Mutating a minibinder against a PadR family regulator

The starting design is a helical, 92-residue minibinder set against a PadR family transcriptional regulator from Sphingomonas panacisoli.

Target sequence, possibly one domain of the protein: MHRAVVAKVVQLSRLESHVLALVRKWQPTTAYFVRKSLADTMATNVSDSPGSVYPAIERLKAQGLLTAEATARGKRASEHLTCTKAGEEAVQHWLMLVSPAETLPEDPWRTKIRFADLMSKADLKTWLLDLRQVVKQTAAQLDELQPEDTDTLQSLELEHARLSNAARAAWINAAMASLVE

Starting binder sequence: SAAEMRRRVRRLLKELLRRRREGDMDRDVLHMLAEQLLLFAEQVDTDDPEFQRIKRRIERLLDRIEDGEGTVAALFRELRRIMEAFIEWLGR

Here is the predicted structure of the unmutated complex.
Amino acid sequence: MHRAVVAKVVQLSRLESHVLALVRKWQPTTAYFVRKSLADTMATNVSDSPGSVYPAIERLKAQGLLTAEATARGKRASEHLTCTKAGEEAVQHWLMLVSPAETLPEDPWRTKIRFADLMSKADLKTWLLDLRQVVKQTAAQLDELQPEDTDTLQSLELEHARLSNAARAAWINAAMASLVE
Amino acid sequence: SAAEMRRRVRRLLKELLRRRREGDMDRDVLHMLAEQLLLFAEQVDTDDPEFQRIKRRIERLLDRIEDGEGTVAALFRELRRIMEAFIEWLGR
Repeated sequence: MHRAVVAKVVQLSRLESHVLALVRKWQPTTAYFVRKSLADTMATNVSDSPGSVYPAIERLKAQGLLTAEATARGKRASEHLTCTKAGEEAVQHWLMLVSPAETLPEDPWRTKIRFADLMSKADLKTWLLDLRQVVKQTAAQLDELQPEDTDTLQSLELEHARLSNAARAAWINAAMASLVE
Repeated sequence: SAAEMRRRVRRLLKELLRRRREGDMDRDVLHMLAEQLLLFAEQVDTDDPEFQRIKRRIERLLDRIEDGEGTVAALFRELRRIMEAFIEWLGR
């Protein structure tokens, strides 16, 4: 907790915060809906696996941030999730938080370039060409996504992804020019 | 409130249309979205016969999906129609 004056502010992982916000947005909802929503192609920083998502839900319930009601319908049982008042407050806090950790987020490509002198020039060139191909493929995938005309938030999410991918493309070209060509 | 629920169902309809457009539509996704729609419908406290017919359509759609009946295209069209009817009912 960075500089908290309120003693009861809950510390949540990135996955826990995302899960809690999805429940707040869609409540009442199911754990499966939450997991599937995390699997969206633009969600890049959190795990959507059952081995990560369901324990995160259980931790949020244990912290008093979610409630769950068990039901059965047709051939399977399910849990219906709703935020508690404390859960709603935690989501609001998380949304408003601007922290130093968000300033320059981790990029594994940026991390790896620190060690490029451990690669032969041939291997470095191969690696940079592979990264360029990834960026081209990502740009094509992003071009296939079509937000609803009136969905401003989806459009902003997609534009952020496009700009981030374009920045990586420019960086790769600079690295090629500096280190290979 | 009815206005809040209308916004929630419109949001779910946007999600349905987005997944269809992006090619992320199969029976599991349709089941998930239909189940979510039923959860919203169960929060509406009314005896209105028209709304009870909407709830029954959701329940029948879930049964079809679970029983392996209907094509993805047909199930998608019915789910879309139910969401639109629900939104319209909420706007009265």

All structures here are models, and the effects on binding are estimates that no experiment has checked. Residues belong to the binder unless marked as the target's.

Helix 1 rests on target Lys25, Trp26 and Phe33, and the loop after it reaches target Leu145 and Glu148. Helix 2 lies across target Pro28, Thr29, Tyr32 and Phe33. Acidic residues on helix 3 pair with target Arg73 and Lys75.

The first mutant carries His31→Asn, Met32→Ile and Leu39→Phe, all in helix 2. His31 grazes target Arg76, Met32 lies against target Tyr32, Phe33 and Lys36, and Leu39 sits among target Pro28, Thr29 and His80. The set is predicted to be very harmful. No reliable pose emerges. A phenyl ring may crowd the site at 39, but the three effects cannot be separated.

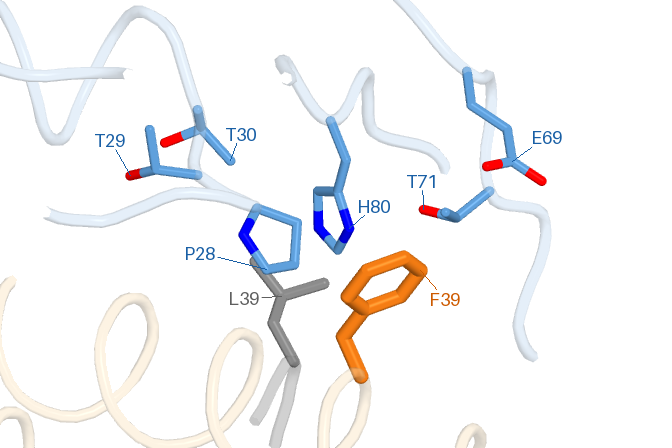
Leu39→Phe near target Pro28, Thr29 and His80, with the old side chain gray, the new one orange and target residues blue. Each close-up shows one of several predicted models, with close polar atoms joined by dashes; the text follows the consensus of the predictions, so the two can differ.

Arg21→His in the loop and Glu66→Lys in helix 3 replace residues that form salt bridges with target Glu148 and Arg73, respectively. This pair is predicted to be very harmful, and the binder's placement becomes uncertain. Putting a positive charge opposite a target arginine is one plausible cause.

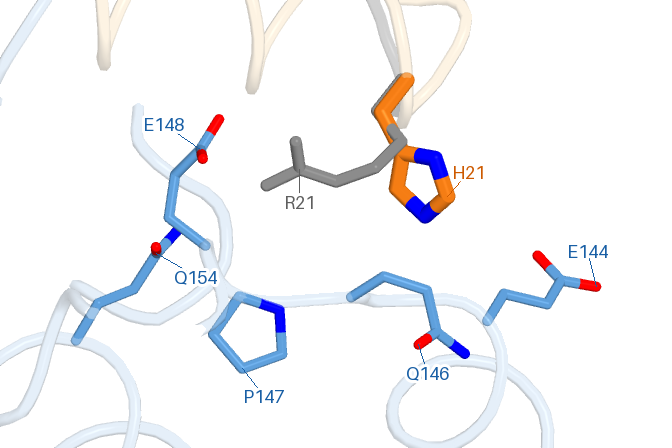
Arg21→His near target Glu148 and Gln154, with the mutant laid onto the earlier pose.

Next come Glu22→Leu and Glu35→Leu. Glu22, in the loop, leans on target Leu145, while Glu35, in helix 2, hydrogen-bonds to target Ser78. The mutations are predicted to be helpful, and both enter the running best. Leu22 keeps the contact with target Leu145, Leu35 meets target Tyr32, and Arg11 no longer sits close to the like charge of target Lys25. Leucine probably suits the nonpolar neighbor of position 22 better than a carboxylate does, though neither mutation is tested alone.

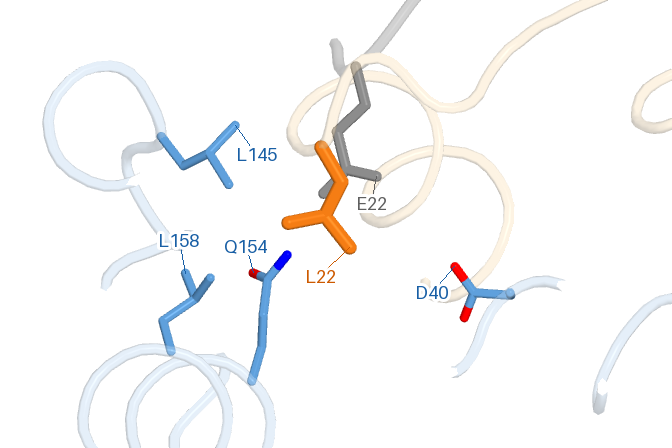
Glu22→Leu beside target Asp40, Leu145 and Leu158.

His31→Leu, Leu35→Gln and Leu39→Val alter helix 2, where His31 brushes target Tyr32, Leu35 rests on that ring, and Leu39 touches target Pro28, Thr29 and His80. The combination is predicted to be harmless, with no gain, so the running best stands. Leu31 picks up target Tyr32 as Gln35 nearly lets go, and Val39 still reaches target Pro28 and His80. The gains and losses may simply be small or offsetting.

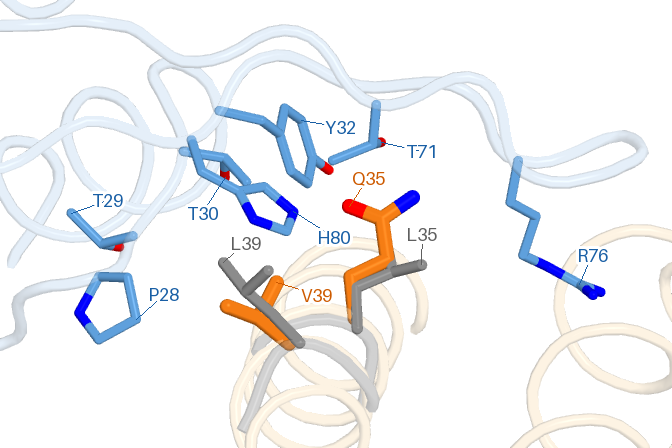
Leu39→Val and Leu35→Gln with target Pro28, Tyr32 and His80.

Another mutant combines Arg18→Met, Gln36→Ala and Phe40→Met. Arg18, in helix 1, pairs with target Asp40. In helix 2, Gln36 hydrogen-bonds to target Thr29 and the backbone of target Pro28, and Phe40 lies against that proline. The prediction is that these are very harmful, with no dependable pose. Alanine cannot make the side-chain hydrogen bonds at 36, a likely cost, although the other mutations may contribute.

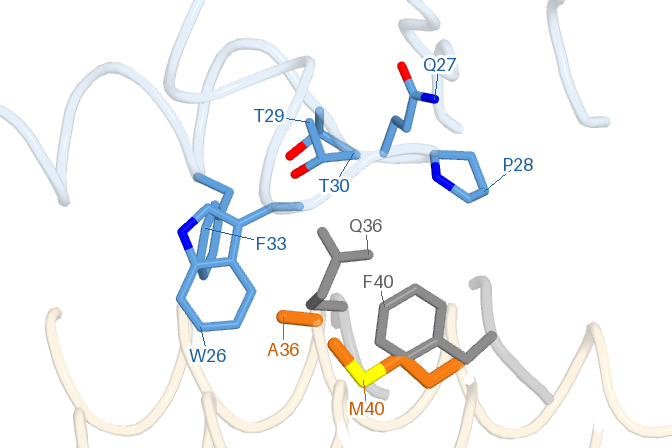
Gln36→Ala and Phe40→Met with target Trp26, Pro28, Thr29 and Phe33.

In the loop, Leu22→Arg changes a neighbor of target Leu145, and Met25→Ile changes a residue with no consistent target contact. Together they are predicted to be harmless but no better, and are not kept. Arg22 stays against target Leu145 and adds a salt bridge to target Asp40. Its long aliphatic stem probably stands in for leucine.

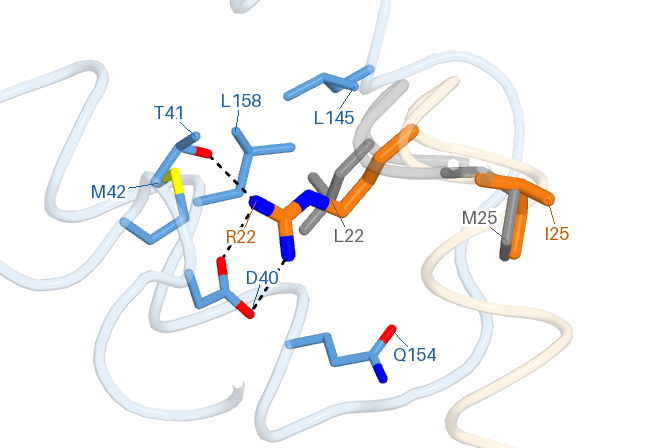
Leu22→Arg and Met25→Ile with target Asp40, Leu145 and Leu158.

Met32→Glu, Leu39→Ile and Leu62→Phe are tried together. Met32 covers target Tyr32, Phe33 and Lys36, Leu39 meets target Pro28, Thr29 and His80, and Leu62, in helix 3, touches target Arg76. The effect is predicted to be very harmful. The binder adopts a different pose, in which Glu32 retains only target Tyr32, Ile39 loses target Thr29, and Phe62 meets target Arg73 and Gly74. Burying a charge at 32 beside aromatic rings may be part of the cost.

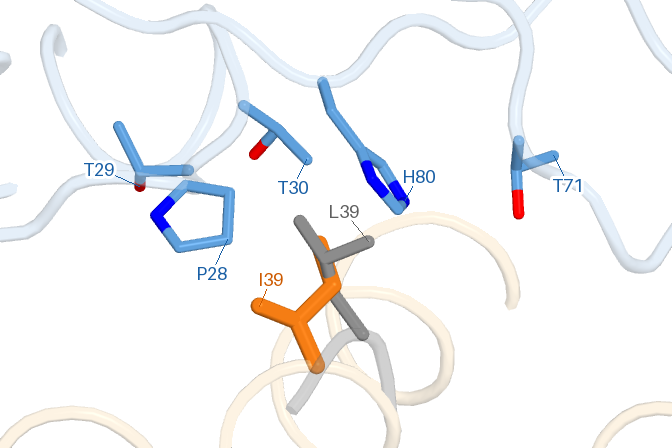
Leu39→Ile among target Pro28, Thr29, Thr71 and His80.

Arg19→Met and Arg21→Lys replace two loop arginines. Arg19 hydrogen-bonds to the backbone of target Lys36 and touches target Asp40, while Arg21 engages target Glu148 and Gln154. The exchange is predicted to be harmful. Met19 barely reaches target Asp40, and Lys21 keeps the salt bridge but loses the hydrogen bond to target Gln154. The missing guanidinium hydrogen bonds may explain the decline.

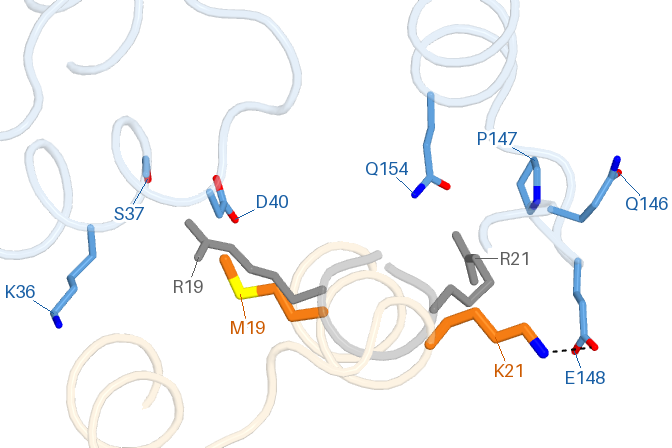
Arg21→Lys and Arg19→Met with target Lys36, Asp40, Glu148 and Gln154.

Leu22→Gly and Leu35→Glu act on the leucines lying against target Leu145 and Tyr32, respectively. They are predicted to be harmful. Both contacts become marginal, and Phe40 comes off target Pro28. Glycine offers no side chain and may loosen the loop, which could account for the result.

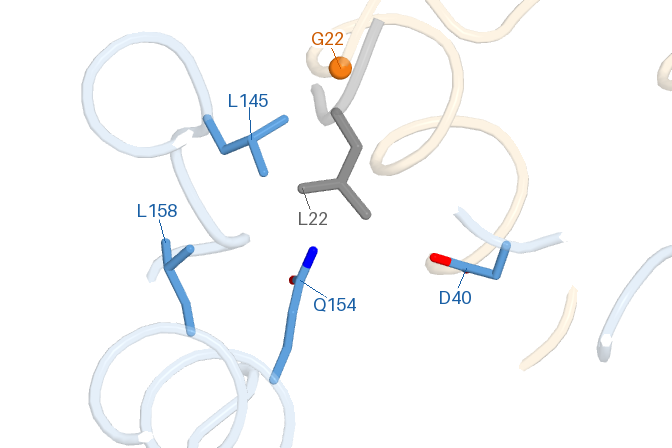
Leu22→Gly near target Leu145, Gln154 and Leu158.

Met32→Tyr and Gln36→Tyr fall on successive turns of helix 2. Both old residues touch target Phe33, and Gln36 hydrogen-bonds to target Pro28 and Thr29. The two tyrosines are predicted to be very harmful. The model finds no trustworthy pose, perhaps because this face lies too close to the target to fit two large rings.

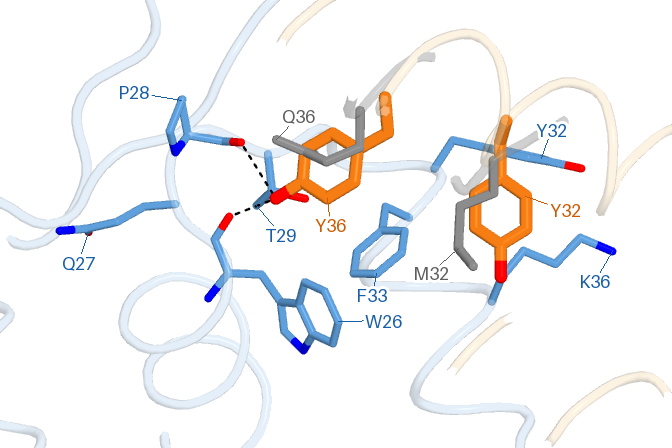
Gln36→Tyr and Met32→Tyr facing target Pro28, Thr29, Tyr32 and Phe33.

With Arg19→Lys and Leu22→Arg, the affected contacts are those of Arg19 with target Lys36 and Asp40, and of Leu22 with target Leu145. This pairing is predicted to be harmful. Lys19 forms a salt bridge with target Asp40 but loses the backbone hydrogen bond to target Lys36, while Arg22 holds target Leu145. Since Arg22 is tolerated in an earlier mutant, the likelier lesson is that positive charge alone cannot replace arginine at 19.

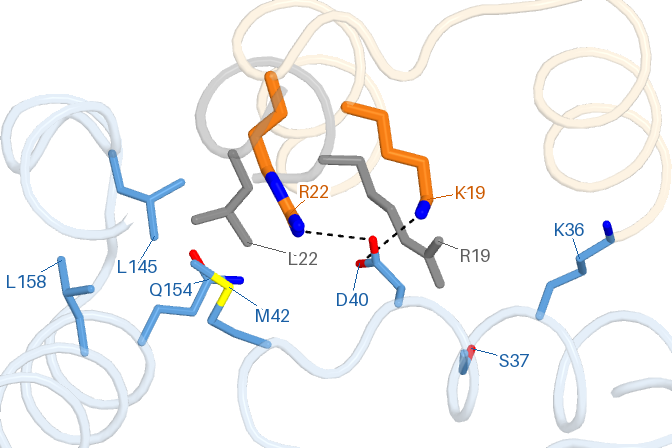
Leu22→Arg and Arg19→Lys with target Lys36, Asp40 and Leu145.

Met32→Ala shortens the side chain lying on target Tyr32, Phe33 and Lys36, and Phe40→Tyr adds a hydroxyl to the ring beside target Pro28. These are predicted to be helpful, and both join the running best. Ala32 still touches target Tyr32 and Lys36, and Tyr40 hydrogen-bonds to the backbone of target Trp26. His31 gains a hydrogen bond to target Tyr32 and Leu33 reaches target Phe33, though Arg21 loses target Glu148. The benefit could come from a snugger helix, the new hydroxyl, or both.

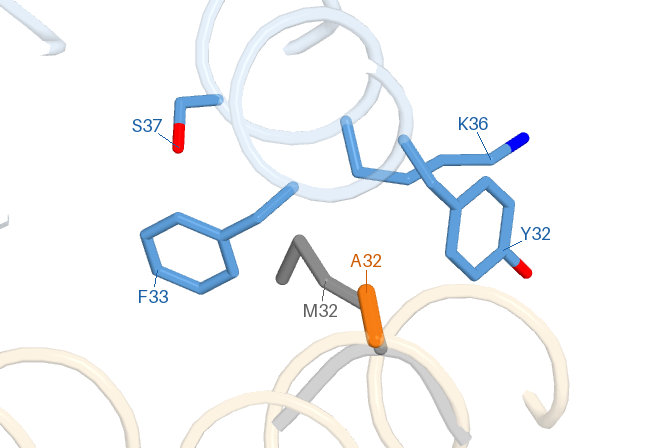
Met32→Ala opposite target Tyr32, Phe33 and Lys36.

Arg21→Tyr is a single mutation of a loop residue that now hydrogen-bonds to target Gln154. It is predicted to be helpful and is carried forward. Tyr21 only skims target Asp40 and Leu145. In helix 1, Arg8 gains hydrogen bonds to the backbone of target Lys25 and Gln27, as Arg11 releases target Lys25 and Trp26. The tyrosine's own contacts do not explain the gain.

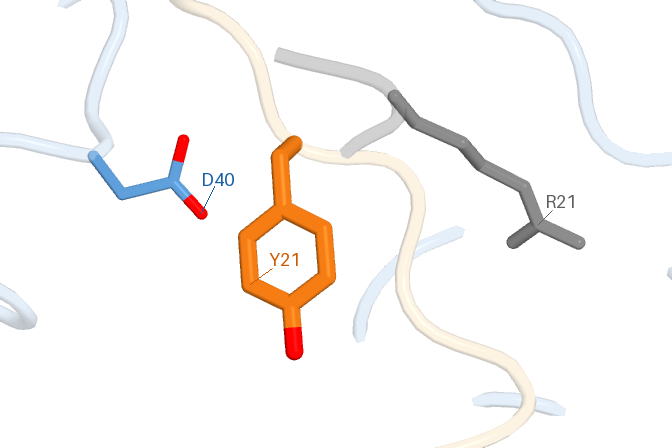
Arg21→Tyr near target Asp40, with the old binder laid onto the new pose.

Leu33→Trp, Gln36→Asn and Gln43→Phe run along helix 2. Leu33 at this point only grazes target Phe33, Gln36 hydrogen-bonds to target Pro28 and Thr29, and Gln43 rests on target Pro28. The trio is predicted to be helpful, giving a new running best. Trp33 settles against target Phe33, Asn36 keeps both hydrogen bonds and adds one to the backbone of target Thr30, and Phe43 spans target Pro28 and His80. Broader aromatic packing around a shorter amide is a plausible reason, with no single mutation isolated.

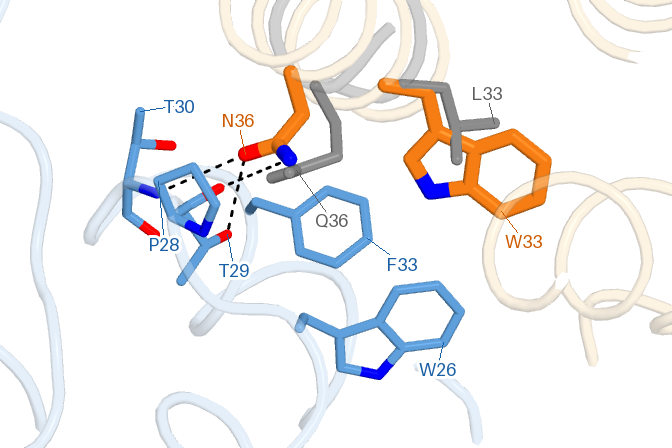
Gln36→Asn and Leu33→Trp with target Pro28, Thr29, Thr30 and Phe33.

Leu39→His, Tyr40→Ile and Phe43→Tyr change three residues around target Pro28. Leu39 and Phe43 also touch target His80, and Tyr40 bonds to the backbone of target Trp26. The result is predicted to be very harmful. In a shifted pose, His39 hydrogen-bonds to target His80, but Ile40 has no lasting contact and Tyr43 hardly reaches the proline. One new polar bond apparently cannot repay the loss of both aromatic contacts.

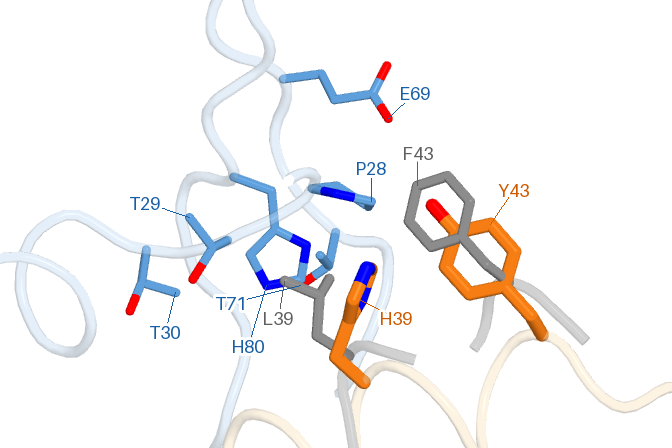
Leu39→His and Phe43→Tyr with target Pro28, Thr71 and His80.

Arg19→Leu is paired with Leu39→Asp. Arg19 now forms salt bridges with target Asp40 and Glu157, and Leu39 nestles among target Pro28, Thr29, Thr71 and His80. These mutations are predicted to be very harmful. The pose shifts, Leu19 loses touch with the target, and Asp39 bonds to target Arg73 and His80, leaving the proline. The new polar contacts probably fail to cover the lost salt bridges and nonpolar packing.

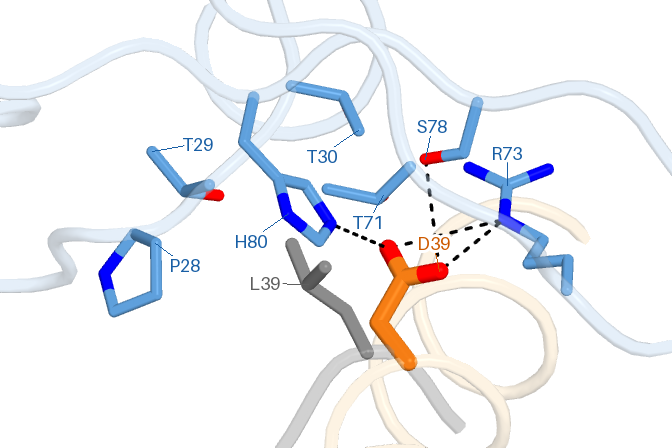
Leu39→Asp with target Pro28, Arg73 and His80.

Leu35→Glu restores the starting residue where leucine lies on target Tyr32. It is predicted to be harmless, with no advantage, and the running best is unchanged. Glu35 barely meets the ring, while Asp28 gains a hydrogen bond to that same target tyrosine. Position 35 thus seems permissive, which suggests that position 22 drives the earlier outcomes in which the two change together.

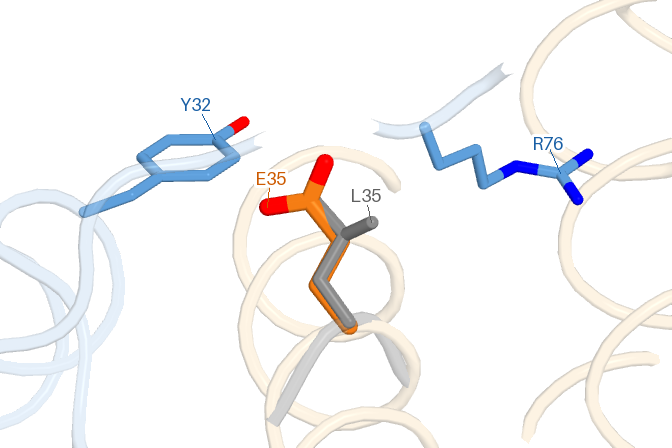
Leu35→Glu near target Tyr32 and Arg76.

The best design overall carries Arg21→Tyr, Glu22→Leu, Met32→Ala, Leu33→Trp, Glu35→Leu, Gln36→Asn, Phe40→Tyr and Gln43→Phe. It is predicted to be far better than the start, with a confidently modeled interface.

Its sequence: SAAEMRRRVRRLLKELLRRRYLGDMDRDVLHAWALNLLLYAEFVDTDDPEFQRIKRRIERLLDRIEDGEGTVAALFRELRRIMEAFIEWLGR

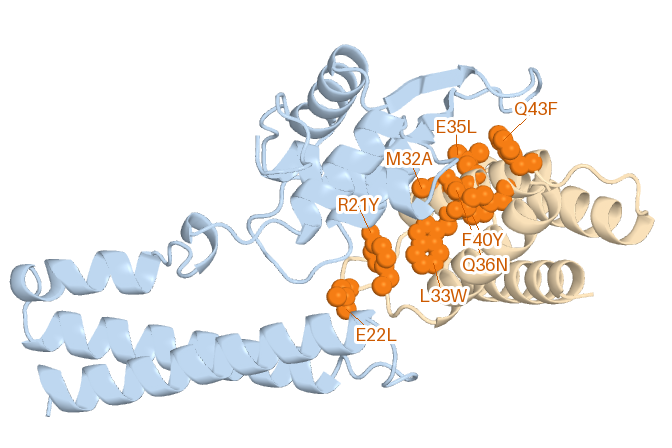
The final complex, with the target pale blue, the binder pale orange and side chains that differ from the start as orange spheres.

The predictions favor a helix 2 that surrounds target Pro28 with Leu39, Tyr40 and Phe43, and places an amide at 36 to hydrogen-bond with target Pro28 through Thr30. Against target Tyr32 and Phe33, they favor a small residue at 32 alongside an aromatic one at 33. Position 35 accepts leucine, glutamine or glutamate. In the loop, they favor arginine at 19 for target Asp40 and Glu157, tyrosine at 21, and a side chain with enough aliphatic length at 22 to cover target Leu145. On the flanks, Leu12 and Leu16 lie on target Trp26, Arg8 bonds to the nearby target backbone, and Asp63 and Glu66 face the basic patch of target Lys75 and Arg76.

Most of the warnings rest on combined mutations and are therefore tentative. The predictions argue against replacing Arg19, putting glycine at 22, placing a charge or large ring at 32, giving up the amide at 36 or the ring at 40, and reversing the charge at 66. At 39 they favor keeping leucine, since valine is the only substitute to appear in a harmless mutant.